# Reading an Antibody Interface on a DUF2703 Domain Protein

## The surface under the antibody

What does this target offer a binder? The target is a DUF2703 domain-containing protein from Nitrospinaceae, and the antibody covers a patch built mostly from loops. One part is a short turn running into the start of a helix, another is a strongly acidic stretch, and the third is a later loop mixing greasy, polar and glycine positions.

Target sequence: MKIEFLYFKDCPGYLSTLHSLEKITADLSPRTTIEKIEITSEKQARQYRFLGSPSIRINGRDIEGGEEDLEYGLKCRIYSETGSGMPSEKLIRQALQAAGK

The turn is D10 to G13, leading into Y14, L15 and S16. The acidic stretch includes E64, E67, E68 and E71. The later loop runs from L74 to M86, with I78 near its middle.

The binder is an antibody Fv, a heavy chain (HC) paired with a light chain (LC). Its residues are numbered sequentially along each chain, not by an antibody scheme.

Starting design: VH: EVQLVESGGGVVQPGGSLRLSCAASGFDLKNAYMSWIRQAPGKGLEWVSGIFNGRSKIYYRDSVKGRFTISRDNSRKTLYLQMNSLRAEDTAVYYCARVKDLRTFNLRLDYWGQGTTVTVSS VL: DIVMTQTPLSLPVTPGEPASISCRSNQDVQYDEGINALEWYLQKPGQSPRLLIYKASNRYSGVPDRFSGSGAGTDFTLRISRVEAEDVGVYYCMQGFTVPFTFGQGTKVDIK

Structure prediction before any mutation:
């Protein structure tokens, strides 16, 4: 299992999201390391197919989905379930549980 | 130079439909986040719907969900609001507004159109 | 939905005097990084709304420095240090923390 945390420092909510991801990963998959990837430029955002900050990928797949939208960029994002710039702990937990099978 | 101009308002019976347009100039609509906000006569502002660039994320307030559809045509630089099954409580001035910039996270509605009036009456 | 409550709803003022408007949310609209998703708008008579303050305390471009915003979390204040006749209108706070984005009821500022 590979976990990637992608973020852009100008977007708020990434600190609390990382904390939640670390907590839930320690609970469900304690041997798994989280790769933290700071996105700082439009070029890097395109290279990583960055959907906005914060993003969490498990085995290369975004926890919310929607990668087919292909609107990459150096930006903040809104999560559908929360309606805010942060994913819920429920979404993170569900994505980790699905990948552990 | 940023300009937003709404059109398509009118008088319609309950259950009817209208399509509002918002002509945008002075910026790249495909890279912008846009909202529709309404104001009933003598009442306050109410956010109705938003379309967010980069994710094609579309949101509606609950009272219009399933009846209203927000969309955009980037080649025509136009934002739309298709309003179906209109009710008396949908009577309002409808504004389109631009969200400033999501790179630094703030929801700044920095440009508003002049509004277009929708009246739903029997 | 996050409910935004403004007080007062009507504010008659004398030109040259200060004015303050309170905005309270029923849920926290501050991110852990200290950013408040709270904005202030003014709608002058017969006009579209315009942005005054964003992130609770930042004046938008072209807004006079007699306007200031303060507060954090759930309690916010807009202050006009010296009201002018051109400041007449309805003031709205708005949260941009979570959809649906929501406005306060408005505070009508009038010259008495």

In the starting model, LC Y31, E33 and I35 sit over the target's P12 region, HC F52 and Y59 pack against I78, and HC K57 pairs with E64. Everything here, structures and binding outcomes alike, is computed from models of the complex; nothing has been measured. Each mutant is compared with the parent, the best design so far.

## The light chain over P12 to L15

Q: LC E33, in CDR-L1, reaches into the target's turn. What happens with the substitution E33D, which keeps the acid but shortens it?

A: Predicted binding is reduced, and the parent stays. E33 packs on P12, G13 and L15, and its side chain hydrogen-bonds to the backbone of G13, Y14 and L15. D33 keeps only the bond to G13 and packs on P12 and L15. Across the interface, HC R55 also loses its salt bridge with D69. The likely reason is reach: aspartate is one carbon shorter.

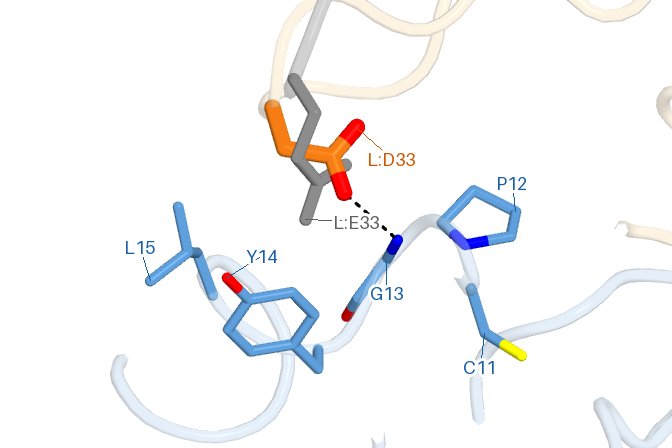
Close-up of LC E33D beside target residues C11, P12, G13, Y14 and L15, with the old side chain in gray, the new one in orange and the target in blue. Each close-up shows one of several predicted models, with close polar atoms joined by dashes; the text goes by what most predictions agree on, which may be fewer bonds.

## The heavy chain around K75 and I78

Q: Now four substitutions together: HC F52Y and S56N in CDR-H2, HC L102R in CDR-H3, and LC T98I in CDR-L3. How does this mutant compare?

A: It comes out ahead in the prediction and becomes the new parent. Y52 still packs on I78, and N56, like S56, has no steady contact. R102 keeps the backbone-to-backbone bond with C76 but now lies against K75, a like charge. I98 gives up T98's side-chain bonds to the backbone of T82 and G83, keeping only light contact there. These contacts do not explain the gain, and no single substitution can claim it.

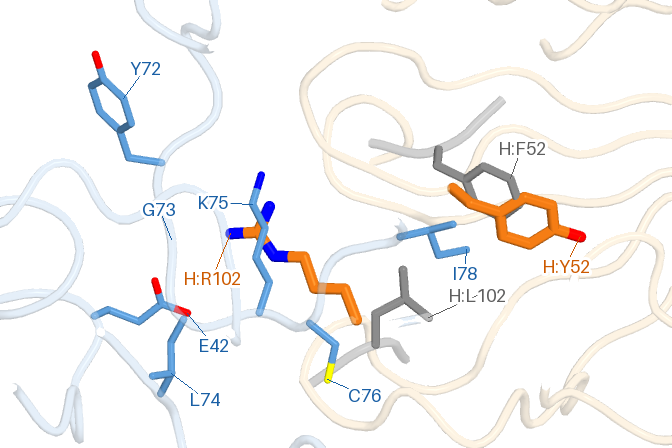
Close-up of HC L102R and F52Y, with target residues including L74, K75, C76 and I78.

Q: What if HC K30S in CDR-H1, HC F105Y in CDR-H3 and LC E33N arrive together?

A: This mutant falls far behind in the prediction, so the parent stays. HC position 30 only grazes E71 before and after. F105 packs on P12, C76, I78, S84 and G85, while Y105 keeps P12, I78 and G85. At LC 33, the bonds to the backbone of G13, Y14 and L15 disappear, leaving N33 in light contact with the turn. Losing glutamate's charge and length may well contribute, but the trio cannot be pulled apart.

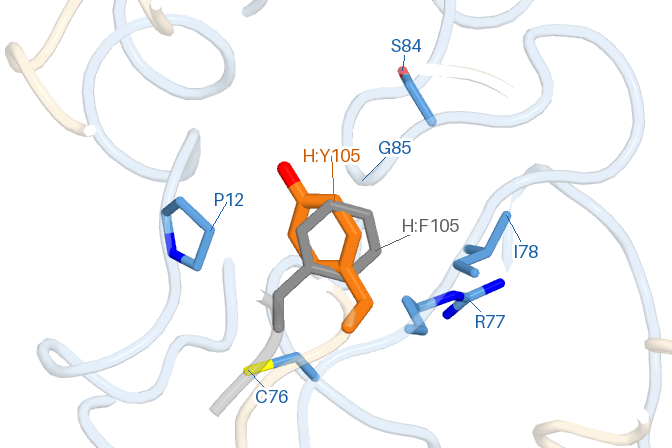
Close-up of HC F105Y near target residues P12, C76, I78, S84 and G85.

## The light-chain tyrosine between P12 and M86

Q: LC Y31, in CDR-L1, lies across P12, G13 and M86. What follows from Y31E, combined with HC K30R and R103H?

A: The combination is predicted to be strongly damaging; the parent stays. E31 hydrogen-bonds through its side chain to the backbone of G13, L15 and S16, but its packing on P12 and M86 is gone. Neighboring E33 loses its packing on P12 and its bond to G13. H103 still packs on F8 and L74, as R103 does, and R30 has no steady contact. One plausible reading is that a charged side chain replaces an aromatic one poorly beside P12 and M86, though three substitutions share the result.

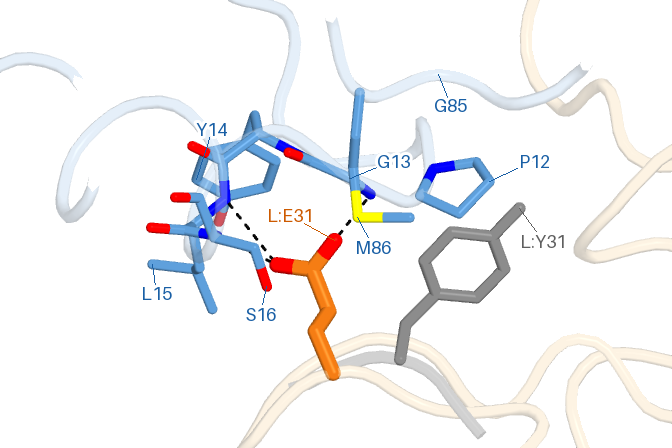
Close-up of LC Y31E with target residues P12, G13, Y14, L15, S16, G85 and M86.

Q: Can a greasy side chain without a ring do the job? Take Y31L alone.

A: Predicted binding is reduced, and the parent is kept. L31 packs on P12 but not on G13 or M86, and its backbone gains a hydrogen bond to S16. E33 loses its packing on P12 and G13 and its bond to G13's backbone. On the heavy chain, Y33 now packs on I78, while Y59 packs on S80 and bonds to the backbone of Y79. Those gains do not appear to compensate, perhaps because leucine lacks the broad, flat face of tyrosine.

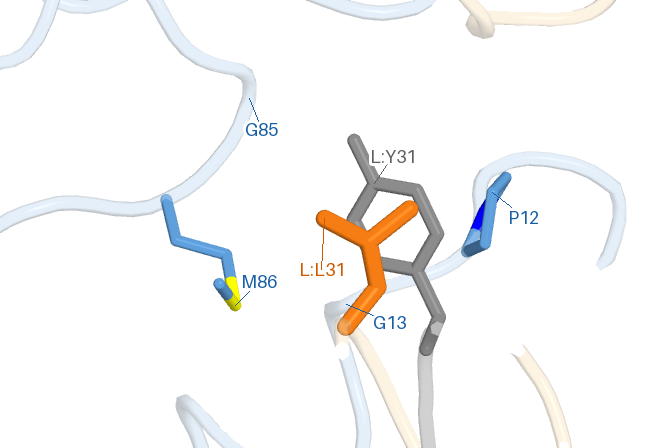
Close-up of LC Y31L with target residues P12, G13, G85 and M86.

## The loop at G83 and its neighbors

Q: Consider HC R103D with LC I35A, I98V and V99A. How do these four fare?

A: They come out far behind in the prediction, and the parent remains. D103 leaves F8 and L74 and only brushes D10, while A35 touches P12 lightly where I35 packs. V98 packs on G83; A99 keeps its backbone bond to G83 but loses the packing. HC R102 loses its contacts with K75 and C76. Putting an acid near acidic D10 is one likely handicap, but not an isolated one.

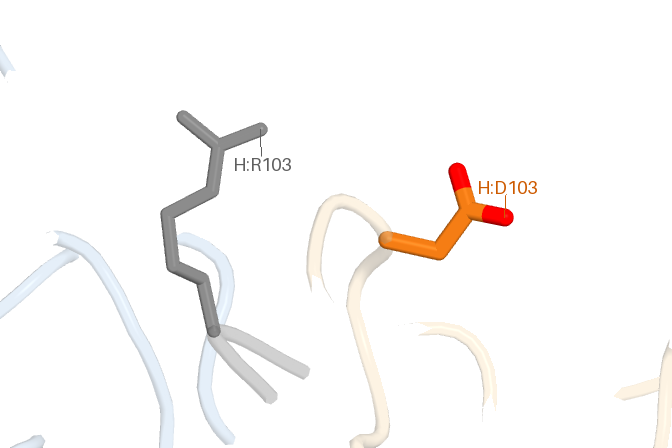
Close-up of HC R103D, with the old binder laid onto the new pose and no target residue close enough to be drawn.

Q: And HC N53I and F105I with LC F97N and V99Q?

A: Predicted binding is greatly reduced; the parent carries on. The model settles on no reliable placement for any of the four new side chains, so there are no new contacts to read. In the parent, F105 packs broadly from P12 to G85, V99 packs on G83, and N53 and F97 make only light contact. Losing aromatic surface at 105 and 97 may matter, but the model cannot show how.

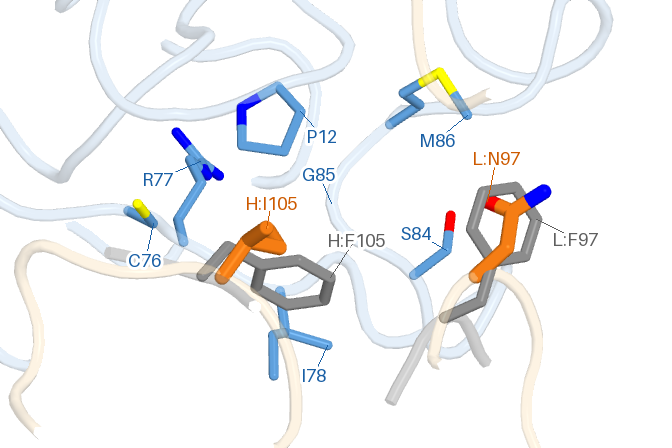
Close-up of HC F105I and LC F97N, with target residues including P12, C76, I78, S84 and M86.

## Back to the turn, and across to I78

Q: What does LC E33N do by itself?

A: It comes out behind in the prediction, and the parent stays. N33 trades E33's packing and its bonds to G13, Y14 and L15 for one side-chain bond to the backbone of C11. Next door, D32 gains packing on L15 and a bond to the backbone of S16, while I35 loses P12. As with aspartate, the shorter side chain probably cannot cover the same ground.

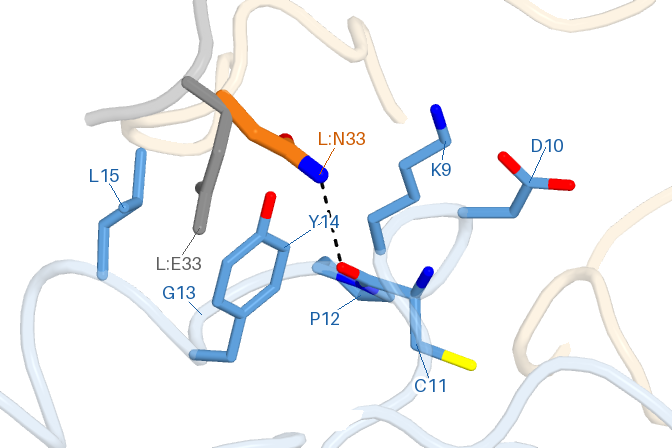
Close-up of LC E33N with target residues K9, D10, C11, P12, G13, Y14 and L15.

Q: HC Y52 and Y59 both pack on I78. What becomes of Y52R and Y59D, joined by HC T104L and LC F97L?

A: The set is predicted to be severely damaging, and the parent is unchanged. Again, no dependable placement emerges for the new side chains. Charged groups are generally a poor match for a greasy residue such as I78, which may be part of the story; the shares of the four remain unknown.

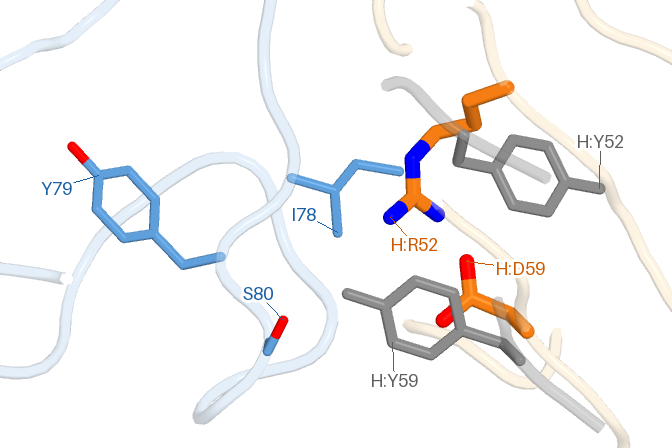
Close-up of HC Y52R and Y59D with target residues I78, Y79 and S80.

Q: How about HC R55G with LC Y31F and I35N?

A: The mutant lands far behind in the prediction, so the parent holds. Yet F31 still packs on P12, G13 and M86, and N35 still packs on P12. G55 loses only a light contact with D69. There are even gains: Y52 bonds to the backbone of I78, N56 packs on D69, and D32 bonds to S16. The contacts do not account for so large a drop.

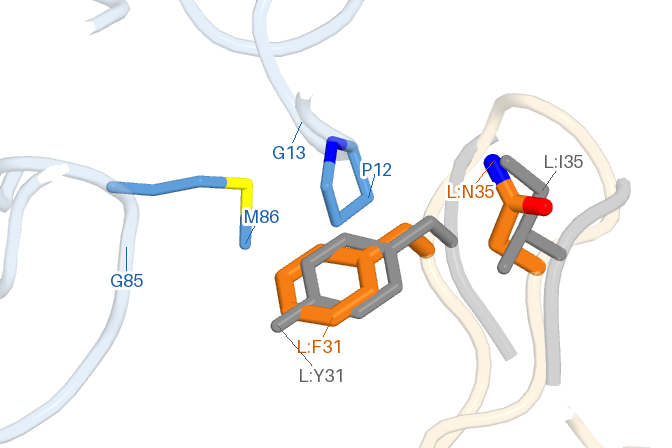
Close-up of LC Y31F and I35N with target residues P12, G13, G85 and M86.

Q: LC V99, in CDR-L3, meets G83. What does the single substitution V99Y do?

A: Predicted binding is strongly reduced, and the parent stays. Y99 retains both the backbone-to-backbone bond with G83 and the packing on it, so the contacts offer no explanation. Tyrosine's much greater bulk is a possible cause.

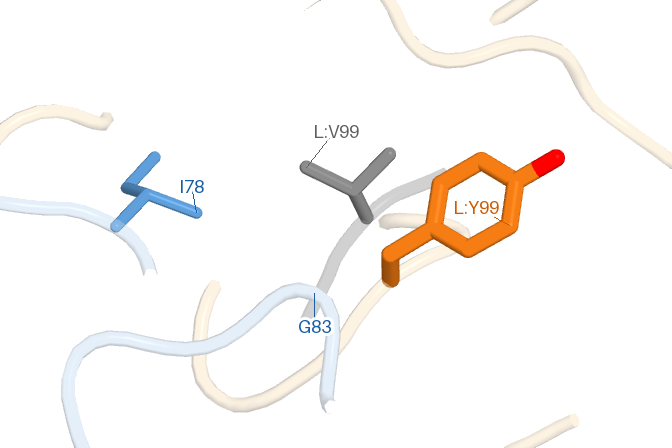
Close-up of LC V99Y with target residues I78 and G83.

Q: What if HC Y52I and Y59M are combined with LC E33D and I98Y?

A: This mutant is far behind in the prediction; the parent remains. I52 packs on I78 and S80, M59 shifts to S80, and Y98 packs on T82 and S84. But D33 contacts only P12 and G13, V99 loses its backbone bond to G83, and HC R103 leaves F8 and L74. E33D is already unfavorable alone, so it may contribute here; the rest cannot be divided.

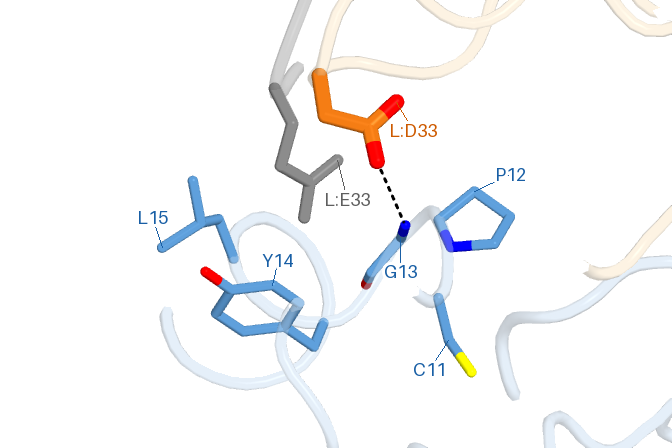
Close-up of LC E33D with target residues C11, P12, G13, Y14 and L15.

## From E71 across to P12

Q: HC N53, in CDR-H2, sits near E71. What does N53G do when it removes the side chain?

A: It is predicted to be advantageous, and this mutant becomes the new parent. N53 makes only slight contact with E71, and G53 makes none that is steady. Little is lost, then, but the contacts do not say where the improvement comes from.

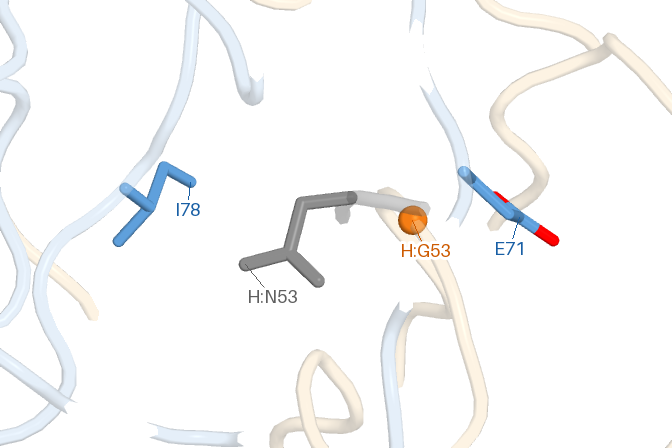
Close-up of HC N53G with target residues E71 and I78.

Q: In this parent, what happens with LC Y31E again, now beside HC T104S and LC F101Q?

A: The trio is predicted to be heavily damaging, and the parent is kept. E31 packs only on P12, losing G13 and M86. E33 also loses its packing on G13 and its bond to Y14's backbone, and HC G54 loses a backbone bond to D69. New contacts include a salt bridge from HC R103 to E42, packing of HC L107 on I78, and a bond from LC D32 to S16. S104 and Q101 change little. An acid in place of the aromatic ring is again a reasonable suspect, not a proven one.

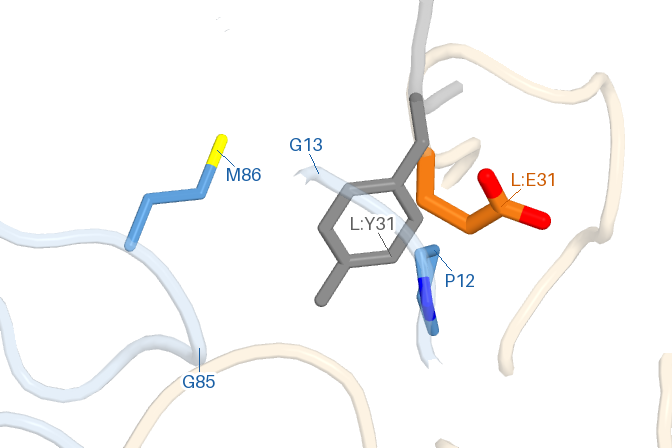
Close-up of LC Y31E with target residues P12, G13, G85 and M86.

Q: Finally, HC F105Y returns, with HC N31S in CDR-H1 and LC P100R in CDR-L3. Where does this mutant come out?

A: Ahead in the prediction, so it replaces the parent. F105 packs on C76 and I78, while Y105 packs on C11 and P12. S31 only grazes E71, and R100 has no steady contact. HC Y33 and K57 gain packing on I78 and on Y79 and S80 respectively, although Y33 loses its bond to C76's backbone, Y52 its packing on I78, and G54 its backbone bond to D69. Tyrosine may suit the mixed surface of the turn, but the trio shares the credit.

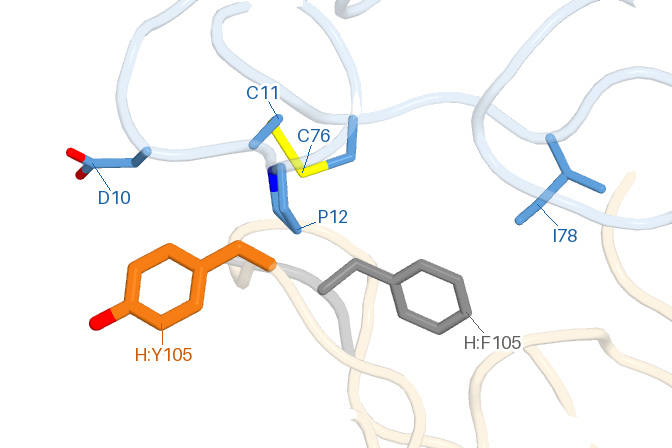
Close-up of HC F105Y with target residues D10, C11, P12, C76 and I78.

## The best design

This last mutant is the overall best, and its predicted binding is far better than the starting design's. It carries HC N31S, F52Y, N53G, S56N, L102R and F105Y, with LC T98I and P100R.

Final design: VH: EVQLVESGGGVVQPGGSLRLSCAASGFDLKSAYMSWIRQAPGKGLEWVSGIYGGRNKIYYRDSVKGRFTISRDNSRKTLYLQMNSLRAEDTAVYYCARVKDRRTYNLRLDYWGQGTTVTVSS VL: DIVMTQTPLSLPVTPGEPASISCRSNQDVQYDEGINALEWYLQKPGQSPRLLIYKASNRYSGVPDRFSGSGAGTDFTLRISRVEAEDVGVYYCMQGFIVRFTFGQGTKVDIK

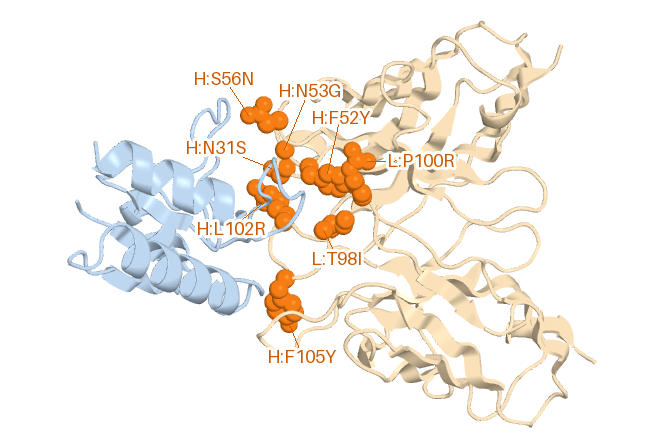
The whole final complex, target in pale blue and binder in pale orange, with the side chains that differ from the start shown as orange spheres.

## What this target wants from a binder

At the turn, the predictions favor glutamate at LC 33: aspartate and asparagine each fall behind alone. At LC 31 they favor tyrosine. Leucine alone is worse, while glutamate and phenylalanine fail only in company, so the tyrosine hydroxyl's value remains open. LC I35 supplies greasy contact with P12, and its replacements are likewise untested alone.

Beside G83, keep LC V99 and avoid tyrosine there. Alanine and glutamine appear only in losing groups.

Facing the acidic stretch, positive charge fits: in the final model, HC K57 pairs with E64 and E67, R55 with E68, and R102 with E71. That is a feature of the model, not proof that each charge improves binding.

Around I78, HC Y33, K57 and L107 provide packing, and Y59 sits nearby on G83. At HC 105 an aromatic side chain looks sensible, but tyrosine appears in both a losing and a winning group. At HC 53, glycine is favored on its own evidence.

So the predictions advise keeping the long acid and the aromatic ring over the turn, the small residue at G83, and the positive charges opposite the glutamates.